# Side-chain edits at the interface between a minibinder and a SpoIIAA-like protein

The target was a SpoIIAA-like protein from Gammaproteobacteria. Its site was a largely helical, largely nonpolar surface, against which an 81-residue minibinder placed its first and third helices.

Target sequence: MLSIKKNGKNRLDIDFSGDLNGTEMEKALDDFVARSQDIEEGRMLYRIRDFHLPSFGAMMIKLSRIPELLRTMGHYDRVALLTDTDWLQTAAELEGKLFPGLDIKAFDLDEEDEAEAWLVQGVAQPA

Starting binder sequence: SEEEEREERKLGKLYDLYVAGMALIALAPVDLERARRKYRRLRRRFEEFEDEFDEDDEDDRFYRRFFRRFLDLLEEFLEEQ

The predicted pose of the binder on its target:
């Protein structure tokens, strides 16, 4: 199950549970790329509730599109990952170091308020 | 075609490398020495595989650099444990 929603200007919220096949992965990546085009200094909230390793076909699609994904991630400054899976938290923060100019920080599923507070730091406020 | 089959094998090896690398992160708190041994084997496999990258292909140059960086970050993580 995958949901991608814009939540205000320059904010994308992603909710993921389970797994994706190759067709679902390709559609999800197309949707993500399209919705990111008008985002600048973006913030992303990414929730993973019930993670399963992607199918071989889905992972092959993701790997073949990594250069495009790197360019698309340039629209974002911060990603907050919510998950209760410890190794996935560590993996995501390590993965963030592969993307220049992007910070990924992981939080437990019950730490949504903390994640939100971190995510909105540096957003300009009207005087 | 034979070209398409070669590309699929290359991406399959990169898939195996990435999944195995992520699995080391899960293994480290359970058995760090085993994770370090698996890391050394994984890095050796990548170095043997590097000859399949075409320096004239932009995507191949990207994948080689990307996965080298991934392996370097894994090494740092394992050393910090």
């Amino acid at each position: 199950m995958l949901s991608i929603k814009k939540n205000g200007k320059n904010r994308l919220d992603i909710d993921f549970s389970g797994d994706l096949n190759g067709t679902e992965m390709e559609k999800a990546l197309d949707d993500f790329v399209a919705r990111s085009q008008d985002i600048e200094e973006g913030r992303m909230l990414y929730r993973i509730r019930d993670f399963h390793l992607p199918s071989f076909g889905a992972m092959m699609i993701k790997l073949s599109r990594i250069p495009e994904l790197l360019r698309t991630m340039g629209h974002y400054d911060r990603v907050a990952l919510l998950t209760d899976t410890d190794w996935l938290q560590t993996a995501a923060e390590l993965e963030g170091k592969l993307f220049p100019g992007l910070d990924i920080k992981a939080f437990d599923l019950d730490e949504e308020d903390e994640a939100e507070a971190w995510l909105v730091q540096g957003v300009a406020q009207p005087a | 075609s034979e070209e398409e089959e070669r590309e699929e094998r290359k991406l399959g090896k990169l898939y195996d490398l990435y999944v195995a690398g992520m699995a080391l992160i899960a293994l480290a708190p359970v058995d760090l020495e085993r994770a370090r041994r698996k890391y050394r084997r994984l890095r050796r496999r990548f170095e043997e595989f590097e000859d399949e990258f075409d320096e004239d292909d932009e995507d191949d140059r990207f994948y080689r650099r990307f996965f080298r960086r991934f392996l370097d970050l894994l090494e740092e993580f394992l050393e910090e444990q």

Two stretches of the target formed most of the site, one running from F56 to L70 and the other from W87 to F99, and each of the two binder helices reached across both. All structures and outcomes described here came from computational prediction, not from measurement. Each mutant carried one binder edit and was compared with the current lead, initially the starting design. An edit was carried forward only if it gave a better predicted binder.

## Binder position 12 and the target surface from W87 to L98

The edit G12->E, in helix 1, gave a predicted binder comparable to the starting design. The glycine had only grazed target F56 and M60, and the glutamate made no lasting contact with the target. A charged side chain has little to gain from these nonpolar residues, and there was apparently little to lose.

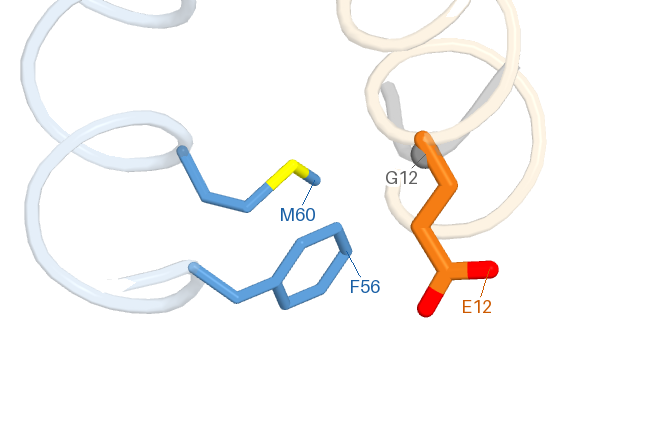
Binder edit G12->E beside target F56 and M60, with the old side chain in gray, the new one in orange and the target residues in blue. Only one of the repeated predictions is pictured each time, with dashes for its possible hydrogen bonds; the description keeps to bonds found in a majority of the models.

In helix 3, R69->I produced a poorer predicted binder. The arginine had rested against target L98, whereas the mutant could not be placed on the target with confidence. Although isoleucine might seem a natural partner for leucine, arginine also offers a nonpolar stem, and its greater reach or its polar tip may have mattered here.

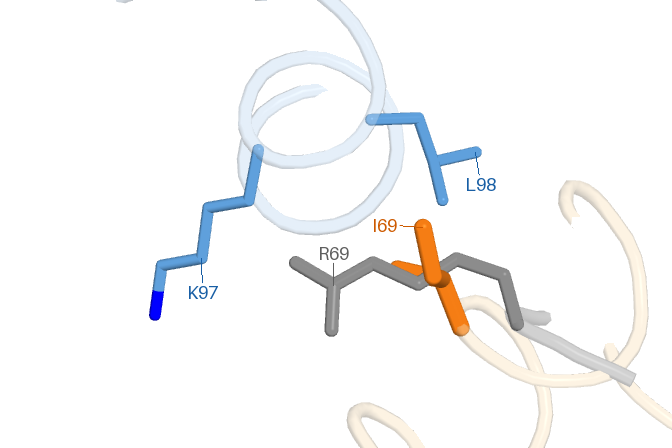
Binder edit R69->I, shown with target K97 and L98.

One turn along the same helix, the L73->M mutant was also a poorer predicted binder. The leucine had nestled among target L94, K97 and L98, and with methionine no reliable complex emerged. Methionine is similarly nonpolar but longer, unbranched and more flexible, which suggested that this spot depended on shape as well as hydrophobicity.

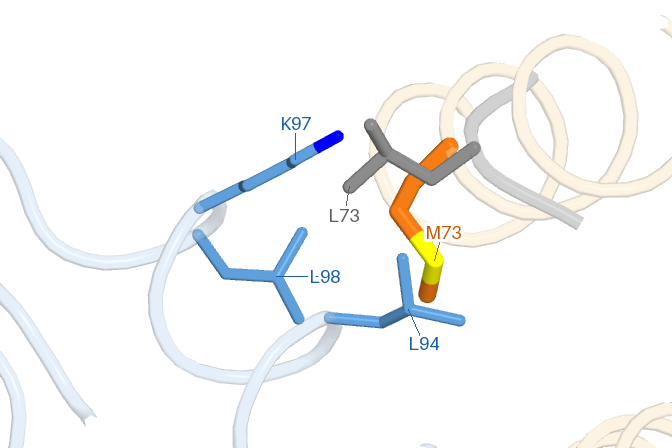
Binder edit L73->M among target L94, K97 and L98.

With L73->I, predicted binding was essentially unchanged. Isoleucine met target L94, K97 and L98 as leucine had, so a branched side chain of the same volume seemed an adequate substitute. The surrounding packing shifted: binder I25 and F77 gained contact with target L94, while binder F70 lost its contacts with target L94 and L98. These changes may have offset one another, and leucine was retained.

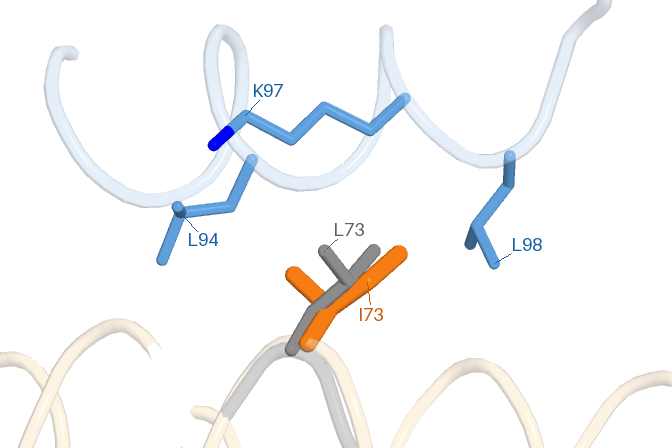
Binder edit L73->I, with target L94, K97 and L98 drawn.

A poorer predicted binder resulted from F77->A, near the end of helix 3. The phenylalanine ring had lain against target T90, and without it the placement of the binder became uncertain. Alanine's methyl group probably could not span the same gap, although the ring may also have supported neighboring binder side chains.

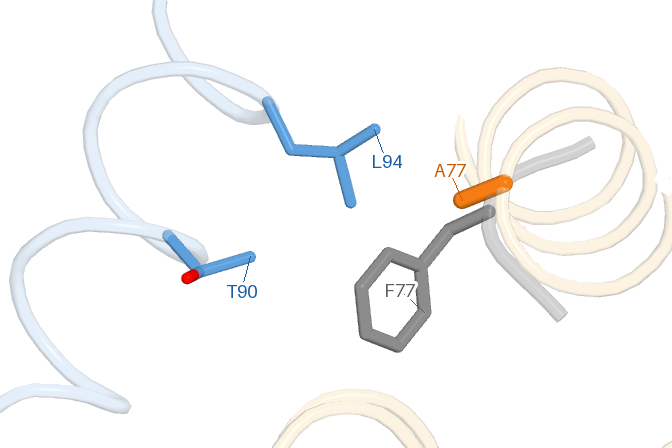
Binder edit F77->A near target T90 and L94.

The helix 1 edit I25->M made the design a poorer predicted binder. Isoleucine had fitted against target W87, T90 and A91, but the mutant had no dependable docking arrangement from which to read new contacts. As at binder position 73, a flexible, unbranched chain appeared to be an inadequate replacement for a compact, branched one lying against a target helix.

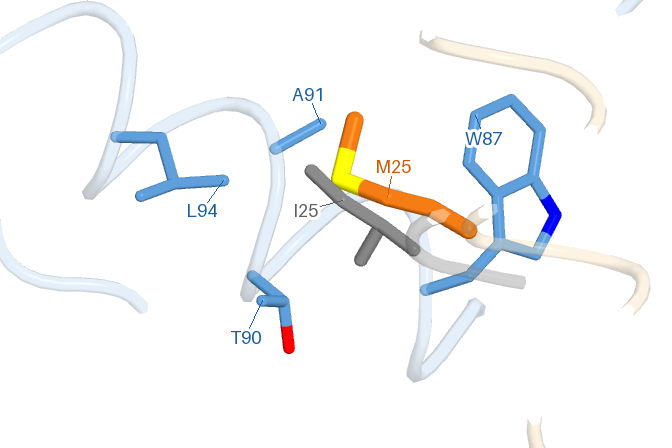
Binder edit I25->M facing target W87, T90, A91 and L94.

## The contact at target P67 and the length of helix 1

The F62->I mutant, edited in helix 3, was a better predicted binder and became the current lead. Phenylalanine had contacted target I66, P67 and L70, while the smaller isoleucine touched only P67. Neighboring aromatic residues took up that surface: binder Y63 now reached target P67, binder F66 reached target L70, and binder F67 reached target I66. Removing the bulky ring may have let the rest of the helix settle against this nonpolar patch, so the edited residue's own contacts told only part of the story. All later mutants carried I62.

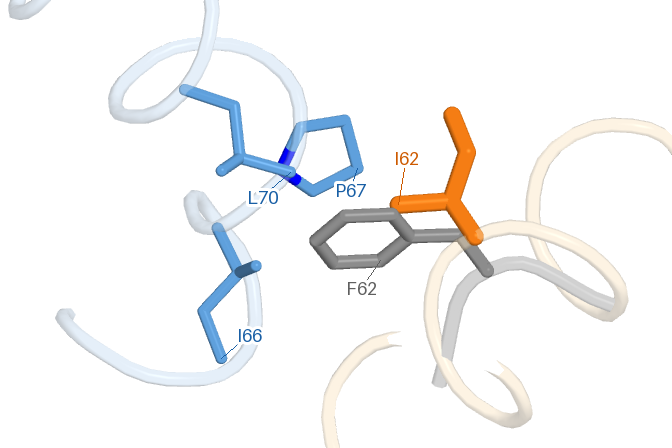
Binder edit F62->I beside target I66, P67 and L70.

D16->P, in helix 1, left the design neither a better nor a poorer predicted binder. Neither side chain made a persistent contact with the target, although binder Y18 gained packing against target M59 and L63. Proline lacks the backbone amide hydrogen that a helix uses for hydrogen bonding, so its tolerance in this prediction was weak grounds for placing it in a helix. The aspartate stayed.

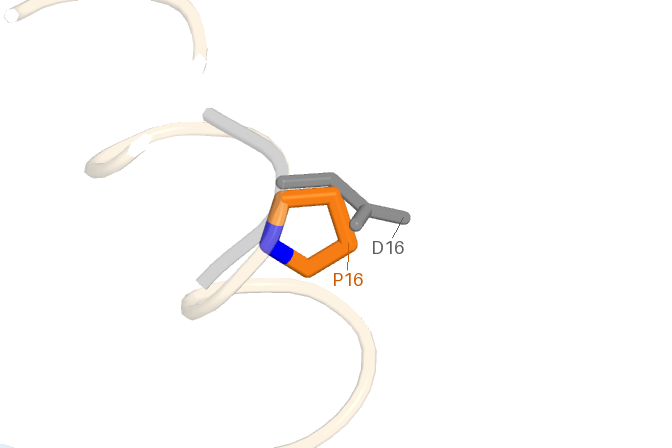
Binder edit D16->P, with no target residue near enough to be drawn.

As a predicted binder, the G12->S mutant was on a par with the current lead. Glycine had brushed target M60, and serine made only glancing contact with target F56 and M60. Together with the glutamate result, this suggested a position on the rim of the interface, where a polar side chain added little and cost little.

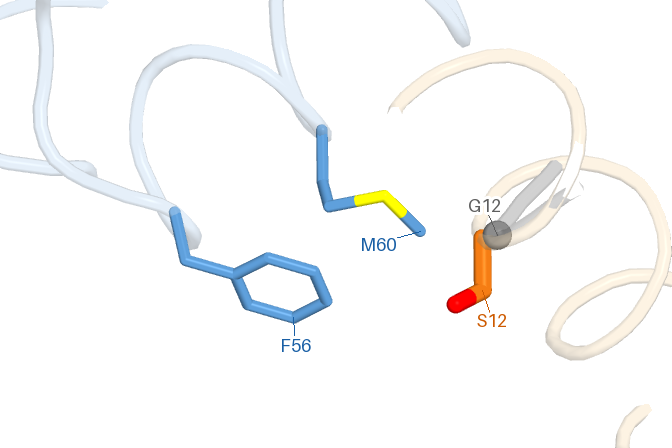
Binder edit G12->S next to target F56 and M60.

Further along helix 1, I25->A gave a far poorer predicted binder. In the current lead the isoleucine sat against target T90 and A91, and the alanine mutant yielded no trustworthy model of the complex. The loss was larger than that seen earlier with methionine. A reading consistent with both was that the position needed nonpolar bulk, which alanine lacked, in a branched shape, which methionine lacked.

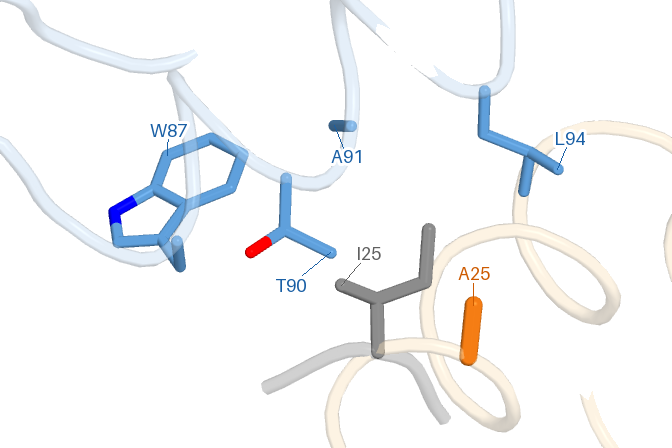
Binder edit I25->A, shown with target W87, T90, A91 and L94.

## Helix 3 around target L98

The edit F66->Y made no appreciable difference to predicted binding and was not kept. Tyrosine preserved the ring's packing against target I66, L70 and L98, and binder Y18 picked up a contact with target M59. The aromatic ring, which bridged the two stretches of the site, seemed to do the work in both versions, with the added hydroxyl accommodated at no evident benefit.

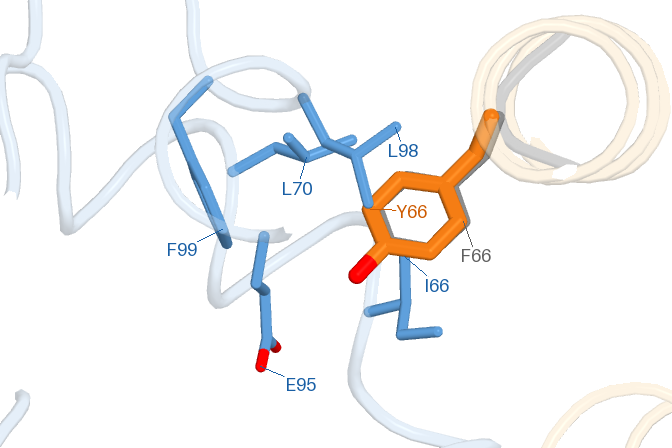
Binder edit F66->Y among target I66, L70, E95, L98 and F99.

The R69->A mutant was a poorer predicted binder than the current lead. Where arginine had leaned on target L98, alanine scarcely reached it. Binder F70 also lost contact with target L94, while binder F77 gained it. Since both alanine and isoleucine fell short of arginine, the position probably benefited from a long side chain, a positive charge or both, possibilities that these mutants did not separate.

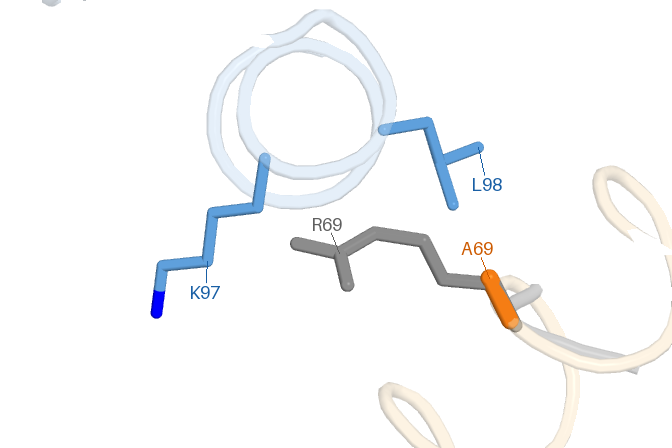
Binder edit R69->A beside target K97 and L98.

Introducing L73->W made the design a far poorer predicted binder. Leucine's fit among target L94, K97 and L98 gave way to a complex whose arrangement was in doubt. The large, rigid indole was probably too big for the space. Of the replacements tried at this position, only isoleucine, which shares leucine's size and is also branched, had been tolerated.

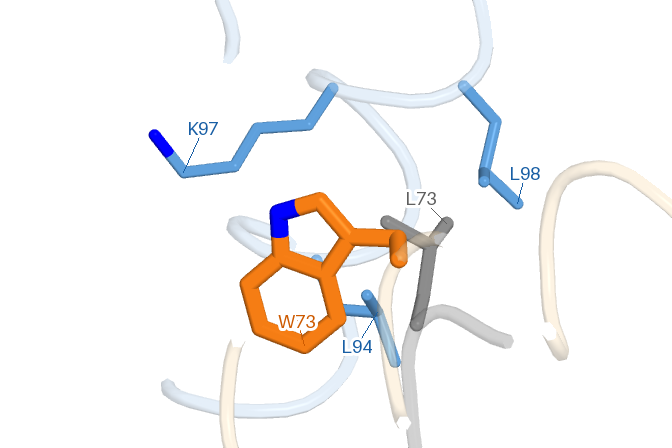
Binder edit L73->W against target L94, K97 and L98.

## Helix 1 opposite target F56 to L63

Early in helix 1, E8->D yielded an equivalent predicted binder. Both glutamate and aspartate only skimmed target M60. Shortening the side chain preserved its charge and removed no substantial packing, which fitted the lack of effect, and the current lead was unchanged.

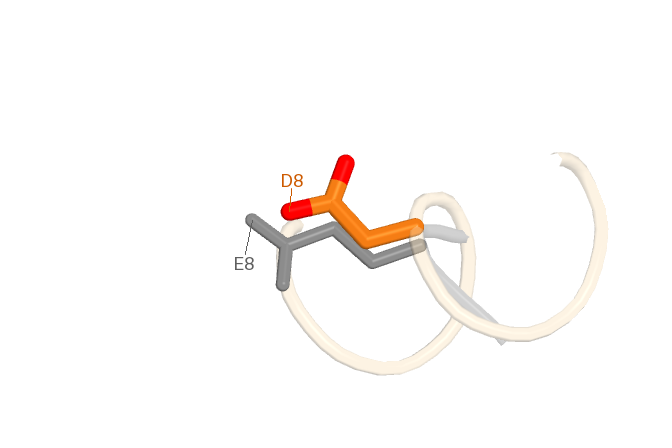
Binder edit E8->D, with no target residue close enough to appear.

The Y15->I mutant was likewise about level with the current lead as a predicted binder. Isoleucine covered the same target residues as tyrosine, namely F56, M59, M60 and L63, and binder Y18 gained contact with target L63. This nonpolar patch evidently required neither an aromatic ring nor a hydroxyl from position 15. The edit was not carried forward.

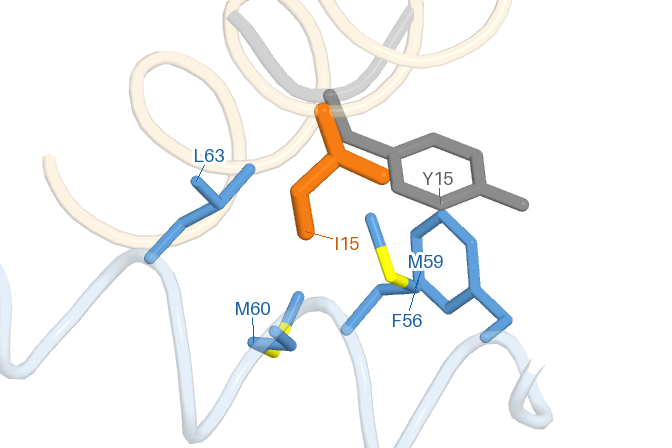
Binder edit Y15->I facing target F56, M59, M60 and L63.

At the same position, Y15->V gave a far better predicted binder, which became the current lead. Valine still contacted target F56, M59, M60 and L63. In addition, binder Y18 now lay against target M59 and L63, and binder F67 against target L63. The smaller side chain may have allowed both helices to seat more closely, in a way that tyrosine and even isoleucine did not. The contacts did not fully explain the size of the gain, however, because the same Y18 packing had appeared with D16->P to no effect.

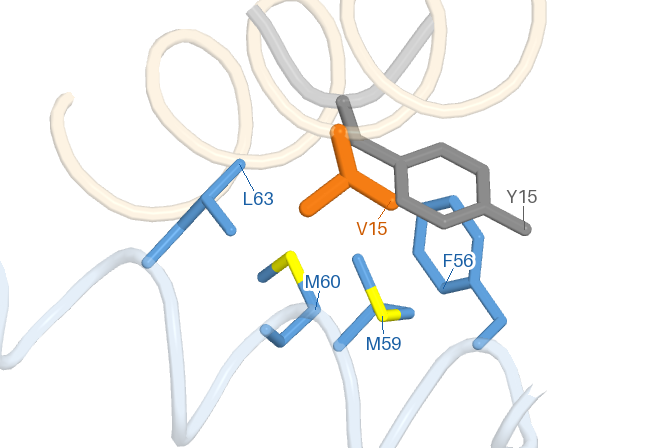
Binder edit Y15->V, shown with target F56, M59, M60 and L63.

With V15 and I62 in place, E8->R left predicted binding about the same and was not adopted. Arginine, like glutamate, made only marginal contact with target M60. Neither shortening the side chain nor reversing its charge had mattered, suggesting that this peripheral position had no important electrostatic partner on the target.

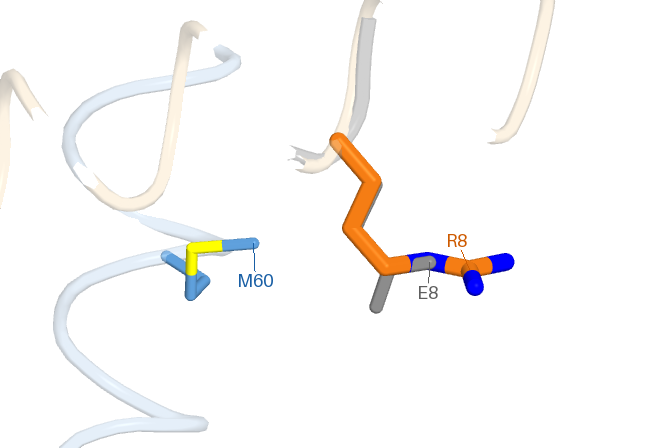
Binder edit E8->R near target M60.

The edit Y18->F, in the middle of helix 1, resulted in a poorer predicted binder. Tyrosine had formed a hydrogen bond to target E95 while packing against target M59 and L63, and phenylalanine kept only the M59 contact. Because the two residues differ only by a hydroxyl, the bond to the E95 carboxylate was the likely missing element, and it may also have held the ring against target L63.

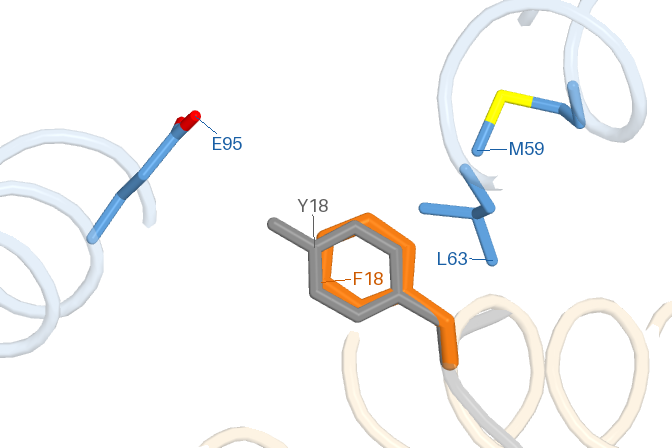
Binder edit Y18->F beside target M59, L63 and E95.

## The interface as a whole

The best design overall combined F62->I and Y15->V. It was a far better predicted binder than the starting design, and its interface was modelled with confidence.

Final binder sequence: SEEEEREERKLGKLVDLYVAGMALIALAPVDLERARRKYRRLRRRFEEFEDEFDEDDEDDRIYRRFFRRFLDLLEEFLEEQ

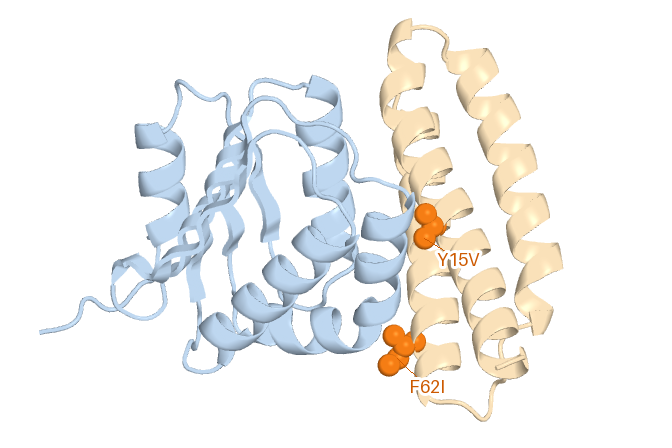
The whole final complex, with the target in pale blue, the binder in pale orange and the side chains that differ from the start as orange spheres.

Along the target stretch from F56 to L70, the predictions favored modest, branched nonpolar side chains at two binder positions that began as aromatics: valine at 15, against target F56, M59, M60 and L63, and isoleucine at 62, against target P67. Both came with wider contact by other binder aromatics. In the final model, binder L11, Y63, F66 and F67 covered more of this surface, and Y63 hydrogen-bonded to the backbone of target L63 and S64. Of these, only position 66 was varied, and it accepted tyrosine as well as phenylalanine.

Along the target stretch from W87 to F99, the predictions favored keeping the existing fit. On the binder this meant isoleucine at 25, leucine or isoleucine at 73, phenylalanine at 77, and tyrosine at 18 for its hydrogen bond to target E95. It also meant arginine at 69, which in the final model lay on target L98 and hydrogen-bonded to the backbone of target K97. Binder positions 8, 12 and 16 were indifferent to the edits tried. The changes to avoid, by these predictions, were alanine at 25, 69 or 77, methionine at 25 or 73, isoleucine at 69, tryptophan at 73, and loss of the hydroxyl at 18.